# Editing a minibinder against a Jeongeupia BON domain-containing protein

The target was a BON domain-containing protein from Jeongeupia.

Target sequence: MKTRTKTVLIASLLSLGLYAQVASGASENSQSDAQIAKAANTALQQNKQLKSFGLRAVSDKGVLTLQGTVDTPSSGALAVAVASGVDGVRDIRSDMRLPGGPLKI

Starting binder sequence: DELAEIIRLLREGIKDDEKFIKAMQEFQKLLKRLLEKSKDDEEKRRPIKLIIEVLPQFADVMKKRPKKISVRRRSNLVDHFERFYEEVLQ

A model of the two together, with the target as the first chain:
């Protein structure tokens, strides 16, 4: 029975799969939200007016939360517009800020 | 004043996607003209250039996804444009 090392490795992969299984059940959710967030972050990073701000988007059931600091409310509005164009986004929440305080957008 | 009229049109159309989109398009046209006249004031030009980019992207979203941009968000945006007008363009 010298194949037990192989079995232990498979069990470890299943344990990782089970730990990431939340990723598998959440992977249905996570792939949908993960795909939305990936697309949103890519879009924010590809926009030359926004990329310098290092903005971050996270998705929870299609509700996208934008995070980071922008220089003006116009930059925040642009980030919302860009994120709103991403497939699968149901709604946008803004947690973005100005250097001097909260951003109302 | 043409800018003040555009701000008024944006607020009047706040609940009407088609009116709001049209007012944003007129605002963009006006800002492009202002940009041409302000060649020697980069501090003024920079925020104008940014708003010129913002407006068509918002309009595109409103056309493709009616009601996606809430009235509250439109109101906040118009408040920003009005403050920009008063502080930067006046």
């Amino acid at each position: 029975m010298k194949t037990r090392t192989k079995t232990v490795l498979i069990a470890s992969l299943l344990s990782l799969g089970l730990y990431a299984q939340v990723a598998s059940g959440a992977s249905e959710n996570s792939q949908s939200d993960a795909q939305i967030a990936k697309a949103a972050n890519t879009a924010l990073q590809q926009n030359k007016q926004l990329k310098s701000f290092g903005l971050r988007a996270v998705s929870d059931k299609g509700v996208l939360t934008l995070q980071g600091t922008v220089d003006t409310p116009s930059s925040g509005a642009l980030a919302v517009a860009v994120a709103s164009g991403v497939d699968g986004v149901r709604d946008i929440r803004s947690d973005m800020r100005l250097p001097g305080g909260p951003l109302k957008i | 004043d043409e800018l003040a009229e555009i701000i008024r049109l944006l607020r009047e159309g706040i609940k009407d996607d088609e009116k709001f989109i049209k007012a944003m398009q007129e605002f963009q046209k006006l800002l492009k003209r202002l940009l041409e006249k302000s060649k020697d004031d980069e501090e003024k030009r920079r925020p104008i250039k940014l708003i010129i980019e913002v407006l068509p992207q918002f309009a595109d979203v409103m056309k493709k996804r009616p009601k996606k941009i809430s009235v509250r968000r439109r109101s906040n945006l118009v408040d920003h444009f009005e403050r920009f007008y008063e502080e930067v363009l006046q």

All structures and effects on binding described here were computed, not measured.

## Candidate 1: Gln57→Tyr + Arg73→Asn

Within the binder, Gln57→Tyr + Arg73→Asn sharply decreased the predicted affinity for the target. In the starting design, Gln57 on helix 3 only grazed target Asn47, Leu78, Ala81 and Val82. Binder Arg73, on helix 4, lay against target Val80 and Ile105 and hydrogen-bonded to the backbone of Ile92 and Ile105.

The variant could not be placed reliably, so there were no new contacts to read. Asparagine probably lacked the reach to replace arginine, but a bulky tyrosine could also have crowded the interface. The starting sequence remained the working design.

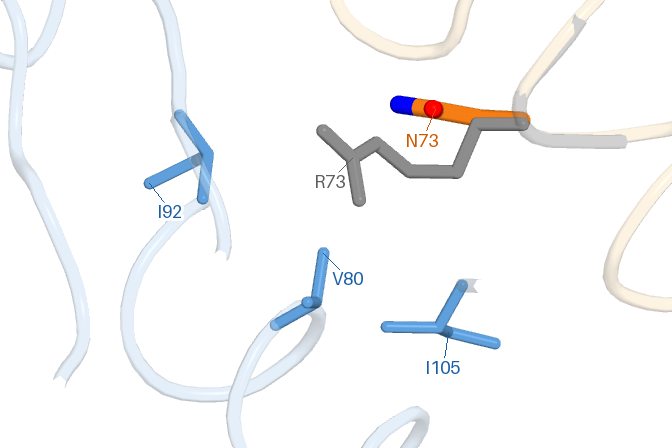
Arg73→Asn, with the variant laid onto the earlier design's pose, showing the old side chain in gray, the new one in orange, and target Val80, Ile92 and Ile105 in blue. The close-ups each come from a single predicted structure, whose polar contacts are dashed; only those that persist from model to model count as bonds in the text.

## Candidate 2: Pro47→Glu

The modeled complex suggested that Pro47→Glu greatly tightened binding relative to the working design. The proline, in binder helix 3, had made no lasting contact, whereas glutamate hydrogen-bonded to target Thr72 and Ser74 and rested against Thr72. A carboxylate is a good acceptor for such hydroxyl groups, and removing proline may also have steadied the helix.

Elsewhere, binder His80 gained contact with target Ile105 but lost its hydrogen bond to the Ser74 backbone. Binder Arg65 lost its bond to the backbone of target Val86, and binder Asn76 came away from target Lys104. Glu47 was carried forward.

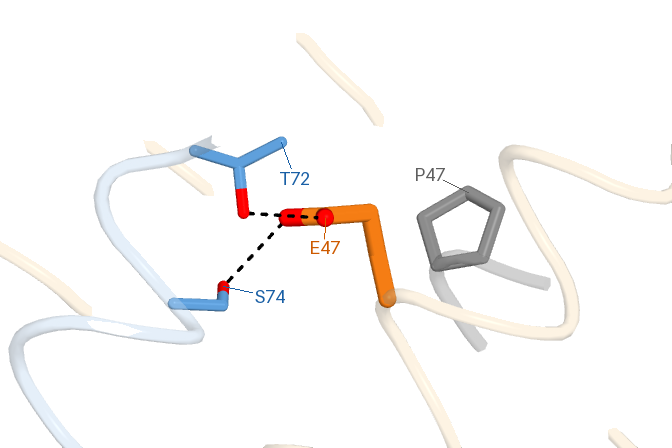
Pro47→Glu, shown with target Thr72 and Ser74.

## Candidate 3: Glu47→Ser

The Glu47→Ser form of the binder was predicted to grip the target less tightly. Serine kept none of glutamate's contacts with target Thr72 and Ser74, presumably because it was too short to span the gap. Since neither residue is proline, the comparison suggested that the glutamate side chain itself contributed, beyond any benefit to the helix. The working design kept Glu47.

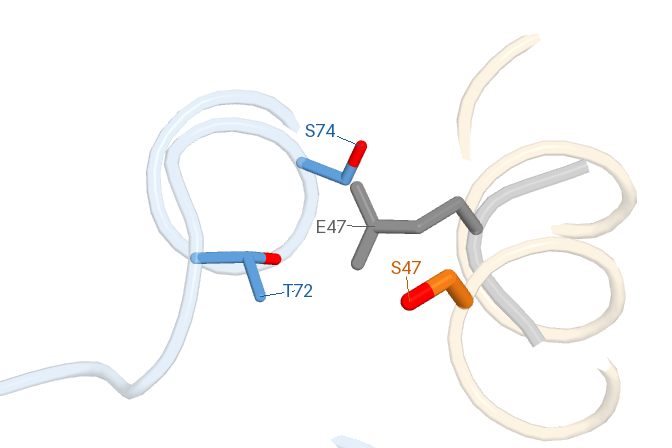
Glu47→Ser, shown with target Thr72 and Ser74.

## Candidate 4: Ile51→Asn + Asn76→Asp

Ile51→Asn + Asn76→Asp gave a better predicted binder. On helix 3, Ile51 had leaned on target Ser74, and the asparagine hydrogen-bonded to it instead, while binder His80 lost its remaining hydrogen bond to that serine. On helix 4, binder residue 76 only brushed target Ile105, before and after.

Giving the target hydroxyl a polar partner in place of a hydrocarbon seemed the likelier explanation, although the added negative charge could have mattered and neither edit was tested alone. Both entered the working design.

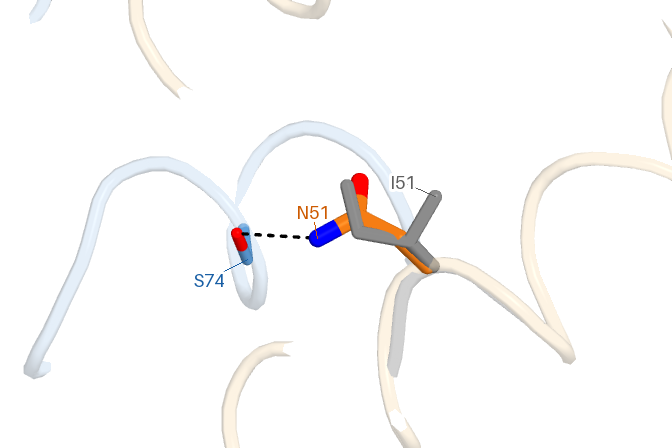
Ile51→Asn beside target Ser74.

## Candidate 5: Glu53→Asp + Val61→Ile

With Glu53→Asp + Val61→Ile, the binder was expected to bind much as before. Both positions lay on helix 3. Binder Glu53 had hydrogen-bonded to target Asn47 and rested on Leu78, while the shorter aspartate bonded to target Gln49 instead. Isoleucine at binder position 61 settled against target Ser84 and Gly85, which valine had scarcely reached. The changes may have offset each other, or each may have mattered little. Neither was kept.

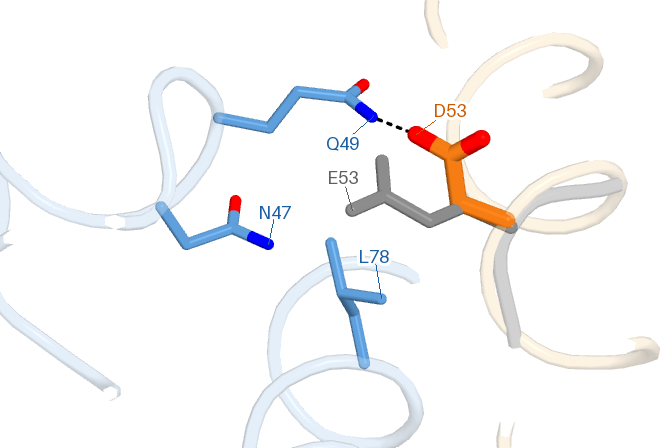
Glu53→Asp with target Asn47, Gln49 and Leu78.

## Candidate 6: Phe84→Leu

For the binder carrying Phe84→Leu, the computed association was on par with the working design. This helix 4 position made only glancing contact with target Ser74 with either side chain, so the aromatic ring appeared to offer the interface nothing that leucine could not. The binder kept Phe84.

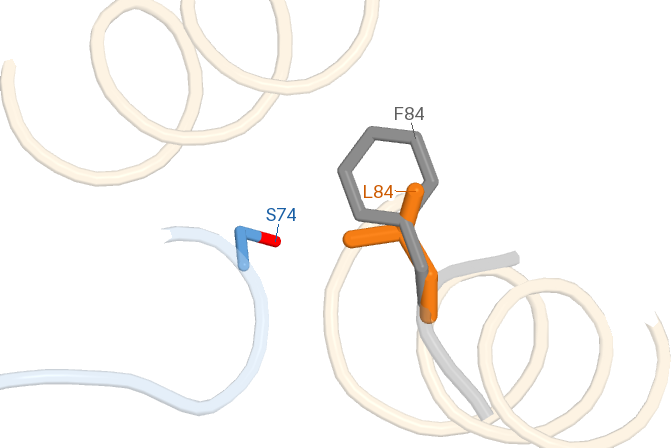
Phe84→Leu near target Ser74.

## Candidate 7: Glu53→Tyr + Lys68→Phe

The Glu53→Tyr + Lys68→Phe change did not appreciably alter the binder's predicted affinity. Tyrosine lay against target Gln49, replacing glutamate's contacts with Asn47 and Leu78. In the binder loop between helices 3 and 4, phenylalanine exchanged lysine's hydrogen bond to the backbone of target Val89 for packing against Val89 and Arg90.

Binder Arg46 gained a hydrogen bond to target Ser75, binder Val61 closed on target Ser84, and binder Arg65 traded its salt bridge with target Asp87 for a bond to the Val89 backbone. Gains and losses apparently balanced, and the edits were set aside.

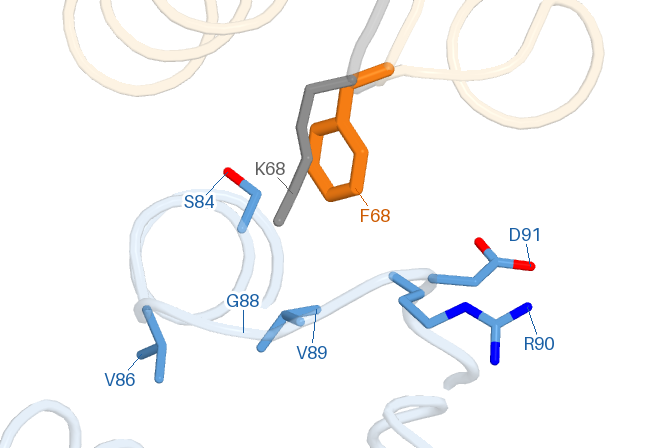
Lys68→Phe with target Ser84, Val86, Gly88, Val89, Arg90 and Asp91.

## Candidate 8: Val61→Gln

In the modeled complex, Val61→Gln left binding essentially unchanged. The longer glutamine reached target Ser84 and Gly85, much as isoleucine had. Hydrogen bonds appeared from binder Arg46 to target Ser75 and from binder Lys68 to the backbone of target Ser84, while the salt bridge between binder Arg65 and target Asp87 disappeared. The closer fit brought no net benefit, and Val61 stayed.

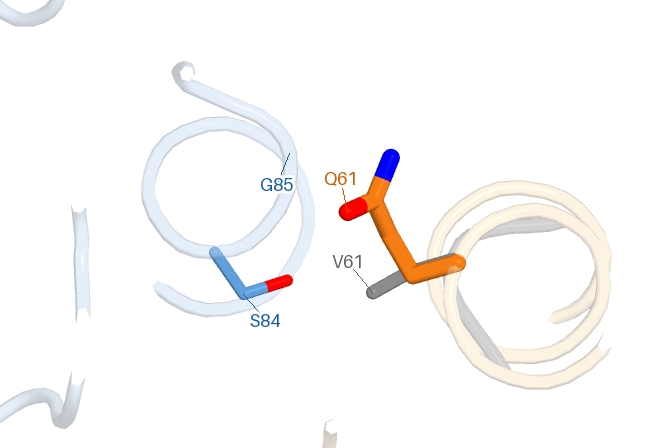
Val61→Gln beside target Ser84 and Gly85.

## Candidate 9: Glu53→Ser + Phe58→Tyr

The Glu53→Ser + Phe58→Tyr form was predicted to hold the target more tightly. On binder helix 3, serine hydrogen-bonded to target Gln49 rather than Asn47 and preserved the contact with Leu78, which aspartate and tyrosine had both lost. Binder Phe58 had rested on target Val80 and Ala81, and Tyr58 retained only Ala81. Binder Lys68 gained a hydrogen bond to the backbone of target Val86, and binder Arg65 lost its salt bridge to target Asp87.

Serine may have suited this spot by engaging a polar and a hydrophobic neighbor together. The contacts showed no obvious advantage for tyrosine, but its contribution could not be separated from serine's. Both edits joined the working design.

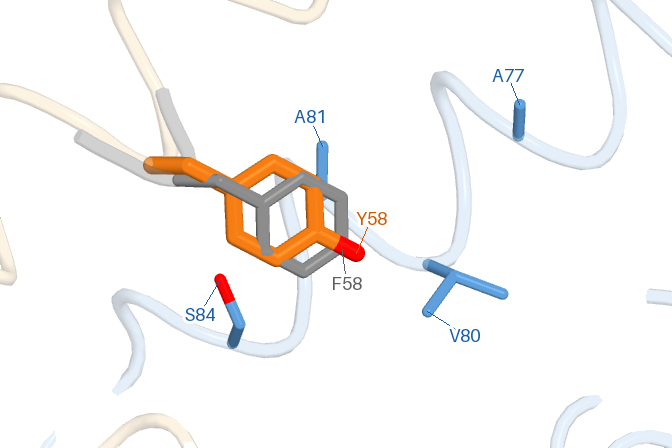
Phe58→Tyr with target Ala77, Val80, Ala81 and Ser84.

## Candidate 10: Val61→Ile

Val61→Ile on its own brought no real change in predicted binding. The extra carbon again turned a marginal contact with target Ser84 and Gly85 into close packing. Serine and glycine offer little hydrophobic surface, which may be why neither isoleucine nor glutamine profited from reaching them. The edit was not adopted.

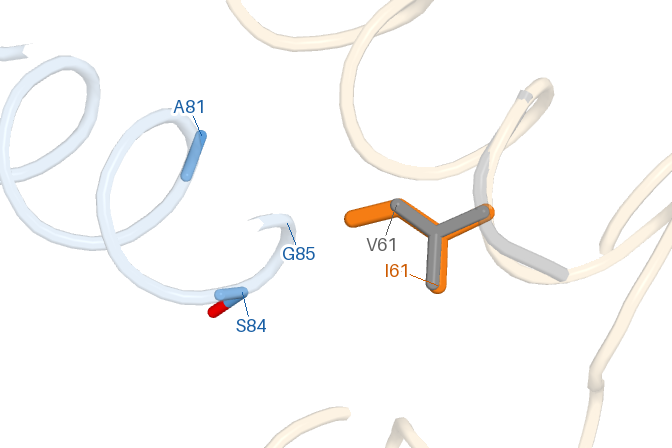
Val61→Ile with target Ala81, Ser84 and Gly85.

## Candidate 11: Val61→Ile + Ile69→Val

With Val61→Ile + Ile69→Val, the prediction was that the binder might well bind just as before. Binder Ile61 once more met target Ser84 and Gly85. In the binder loop, Ile69 had skimmed target Ser84, and the shorter valine made no persistent contact. That light touch seemed dispensable, and the working design stayed as it was.

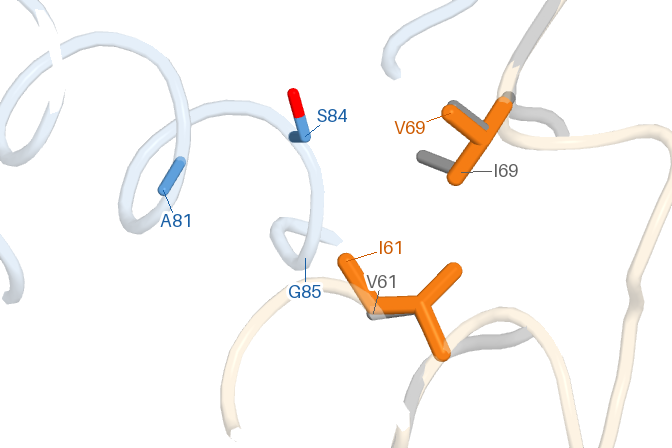
Val61→Ile + Ile69→Val with target Ala81, Ser84 and Gly85.

## Candidate 12: Gln57→Thr + Asp76→Ile

For the binder carrying Gln57→Thr + Asp76→Ile, the modeled association roughly matched that of the working design. Binder Gln57 by now lay against target Ala81 and Val82, and threonine kept only Ala81. Isoleucine made a hydrophobic contact with target Ile105, which aspartate had hardly reached.

Binder Leu50, Val61 and Arg65 gained contact with target Ser75, Ser84 and Asp87, respectively, while binder Lys68 lost its bond to the backbone of target Val86. The added packing may merely have compensated for the losses. Neither edit was carried forward.

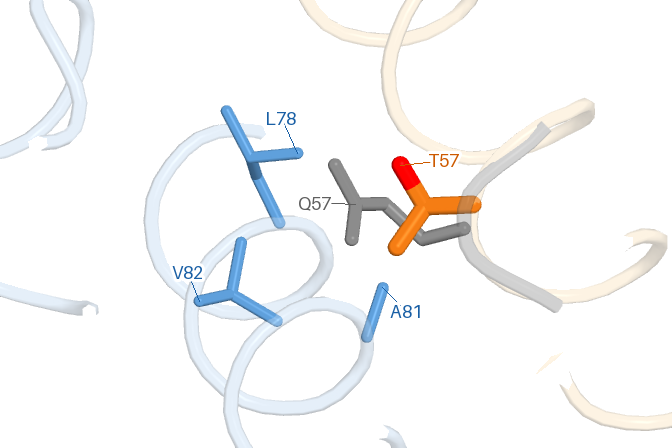
Gln57→Thr with target Leu78, Ala81 and Val82.

## Candidate 13: Ile69→Val

Within the binder loop, Ile69→Val alone left the computed affinity about the same. Removing a methyl group abolished the faint contact with target Ser84, as in candidate 11, supporting the view that this contact carried little weight. The binder kept Ile69.

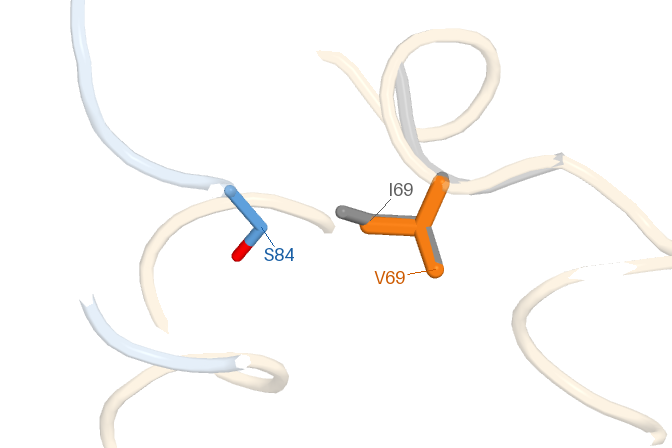
Ile69→Val near target Ser84.

## Candidate 14: Gln57→Thr

The modeled complex suggested that Gln57→Thr alone neither tightened nor loosened binding. This time threonine preserved contact with both target Ala81 and Val82, and binder Leu50 picked up target Ser75. The position seemed to supply modest packing against these nonpolar residues, with no particular need for glutamine's amide. Gln57 remained.

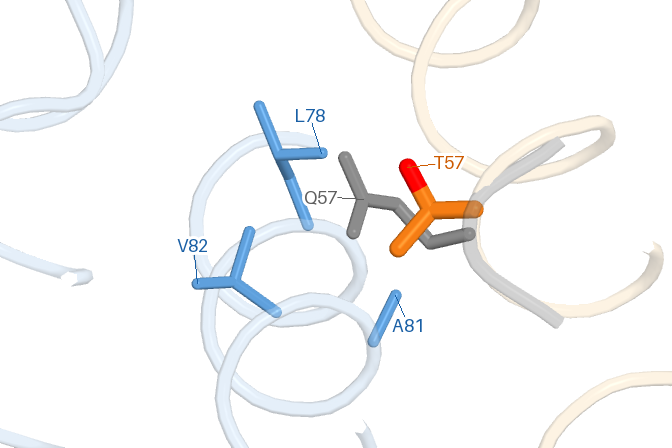
Gln57→Thr beside target Leu78, Ala81 and Val82.

## Candidate 15: Ile6→Val + Lys67→Glu

The Ile6→Val + Lys67→Glu form was predicted to grip about as tightly as the working design. Neither binder position 6, in helix 1, nor 67, in the loop, engaged the target consistently with either side chain. That probably explained why even a charge reversal next to binder Lys68 was tolerated. The edits were not retained.

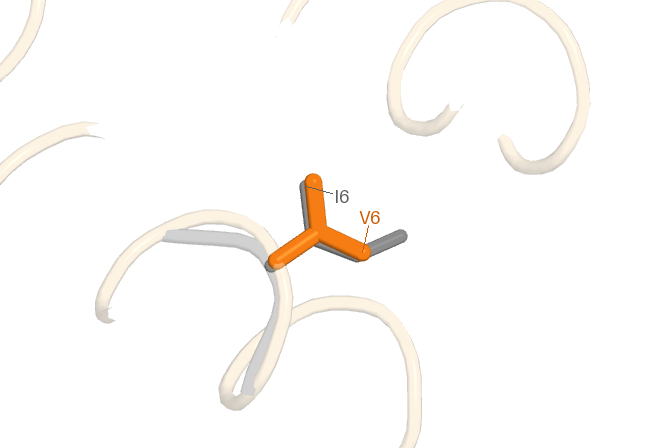
Ile6→Val, with no target residue close enough to be drawn.

## Candidate 16: Arg72→Lys

Arg72→Lys made no appreciable difference to predicted binding. Unlike its helix 4 neighbor Arg73, binder Arg72 had no stable partner on the target. Lysine preserved the positive charge and found no partner either, and the working design kept arginine.

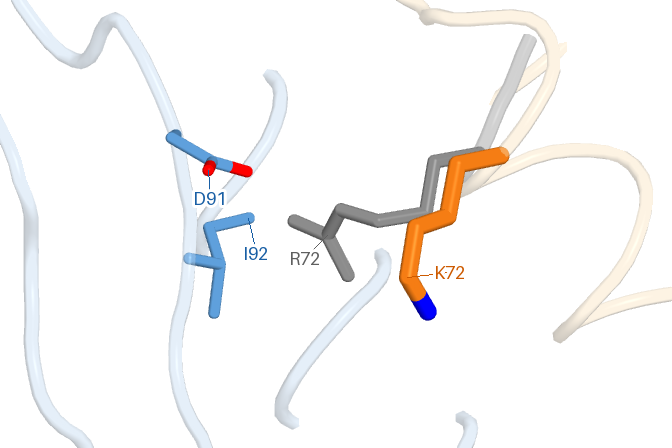
Arg72→Lys with target Asp91 and Ile92.

## Candidate 17: Ile14→Val

With Ile14→Val, the binder was expected to bind about as avidly as before. This binder loop position made no sustained contact with the target as either residue, so the conservative trim presumably left the interface undisturbed. Ile14 stayed.

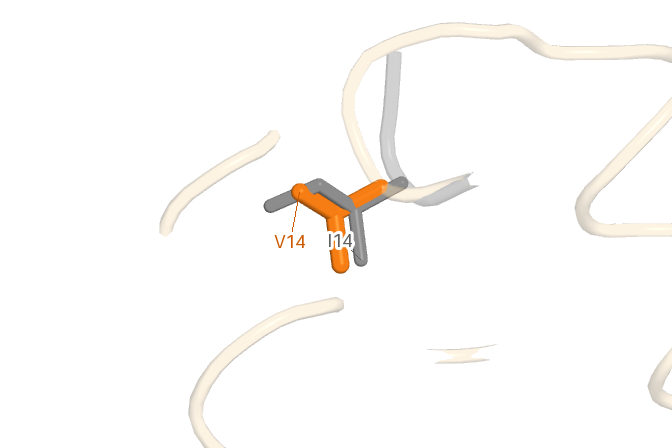
Ile14→Val, with no target residue near enough to show.

## Candidate 18: Met24→Leu + Lys67→Glu

For the binder carrying Met24→Leu + Lys67→Glu, the predicted association was level with the working design. The hydrophobic swap in helix 2 and the charge reversal in the loop neither made nor broke a lasting target contact. Neither was kept.

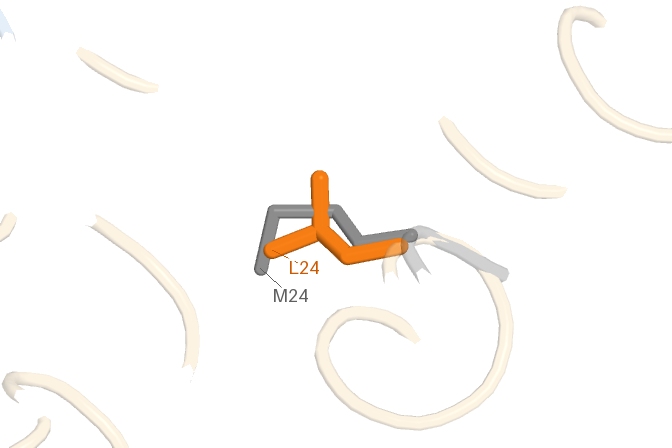
Met24→Leu, with no target residue within drawing distance.

## The final design and what the target favored

The best design overall was candidate 9, which carried Pro47→Glu + Ile51→Asn + Glu53→Ser + Phe58→Tyr + Asn76→Asp. It was predicted to bind far better than the start, with a confidently modeled interface.

Final binder sequence: DELAEIIRLLREGIKDDEKFIKAMQEFQKLLKRLLEKSKDDEEKRREIKLNISVLPQYADVMKKRPKKISVRRRSDLVDHFERFYEEVLQ

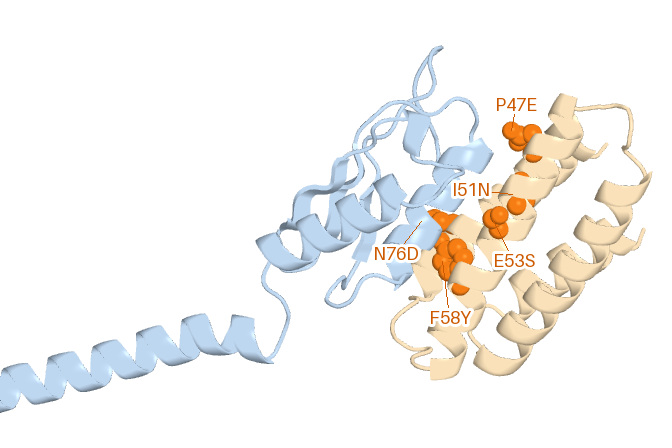
The whole final complex, with the target in pale blue, the binder in pale orange, and side chains that differ from the start as orange spheres.

The predictions favored polar partners early in binder helix 3. The clearest case was Glu47, long enough to hydrogen-bond to target Thr72 and Ser74. Binder Asn51 and Ser53, bonding to target Ser74 and Gln49 respectively, were favored only within paired edits, and binder Arg46 formed a salt bridge with target Asp71. Along the same helix, binder Leu50 lay against target Gln49 and Ser74, while binder Val54, Gln57 and Tyr58 covered the nonpolar patch of target Ala77, Leu78, Ala81 and Val82.

Beyond that helix, the favored model used long, basic side chains to reach the target's backbone: binder Lys68 bonded to target Ser84, Val86 and Val89, binder Arg73 to target Ile92 and Ile105, and binder Arg83 to target Lys104. Binder His80 nestled among target Pro73, Ser74, Ala77 and Ile105.

Larger side chains at binder position 61 and edits outside the interface offered no predicted gain. The predictions argued against proline or a short serine at binder position 47, and strongly against combining tyrosine at 57 with asparagine in place of Arg73.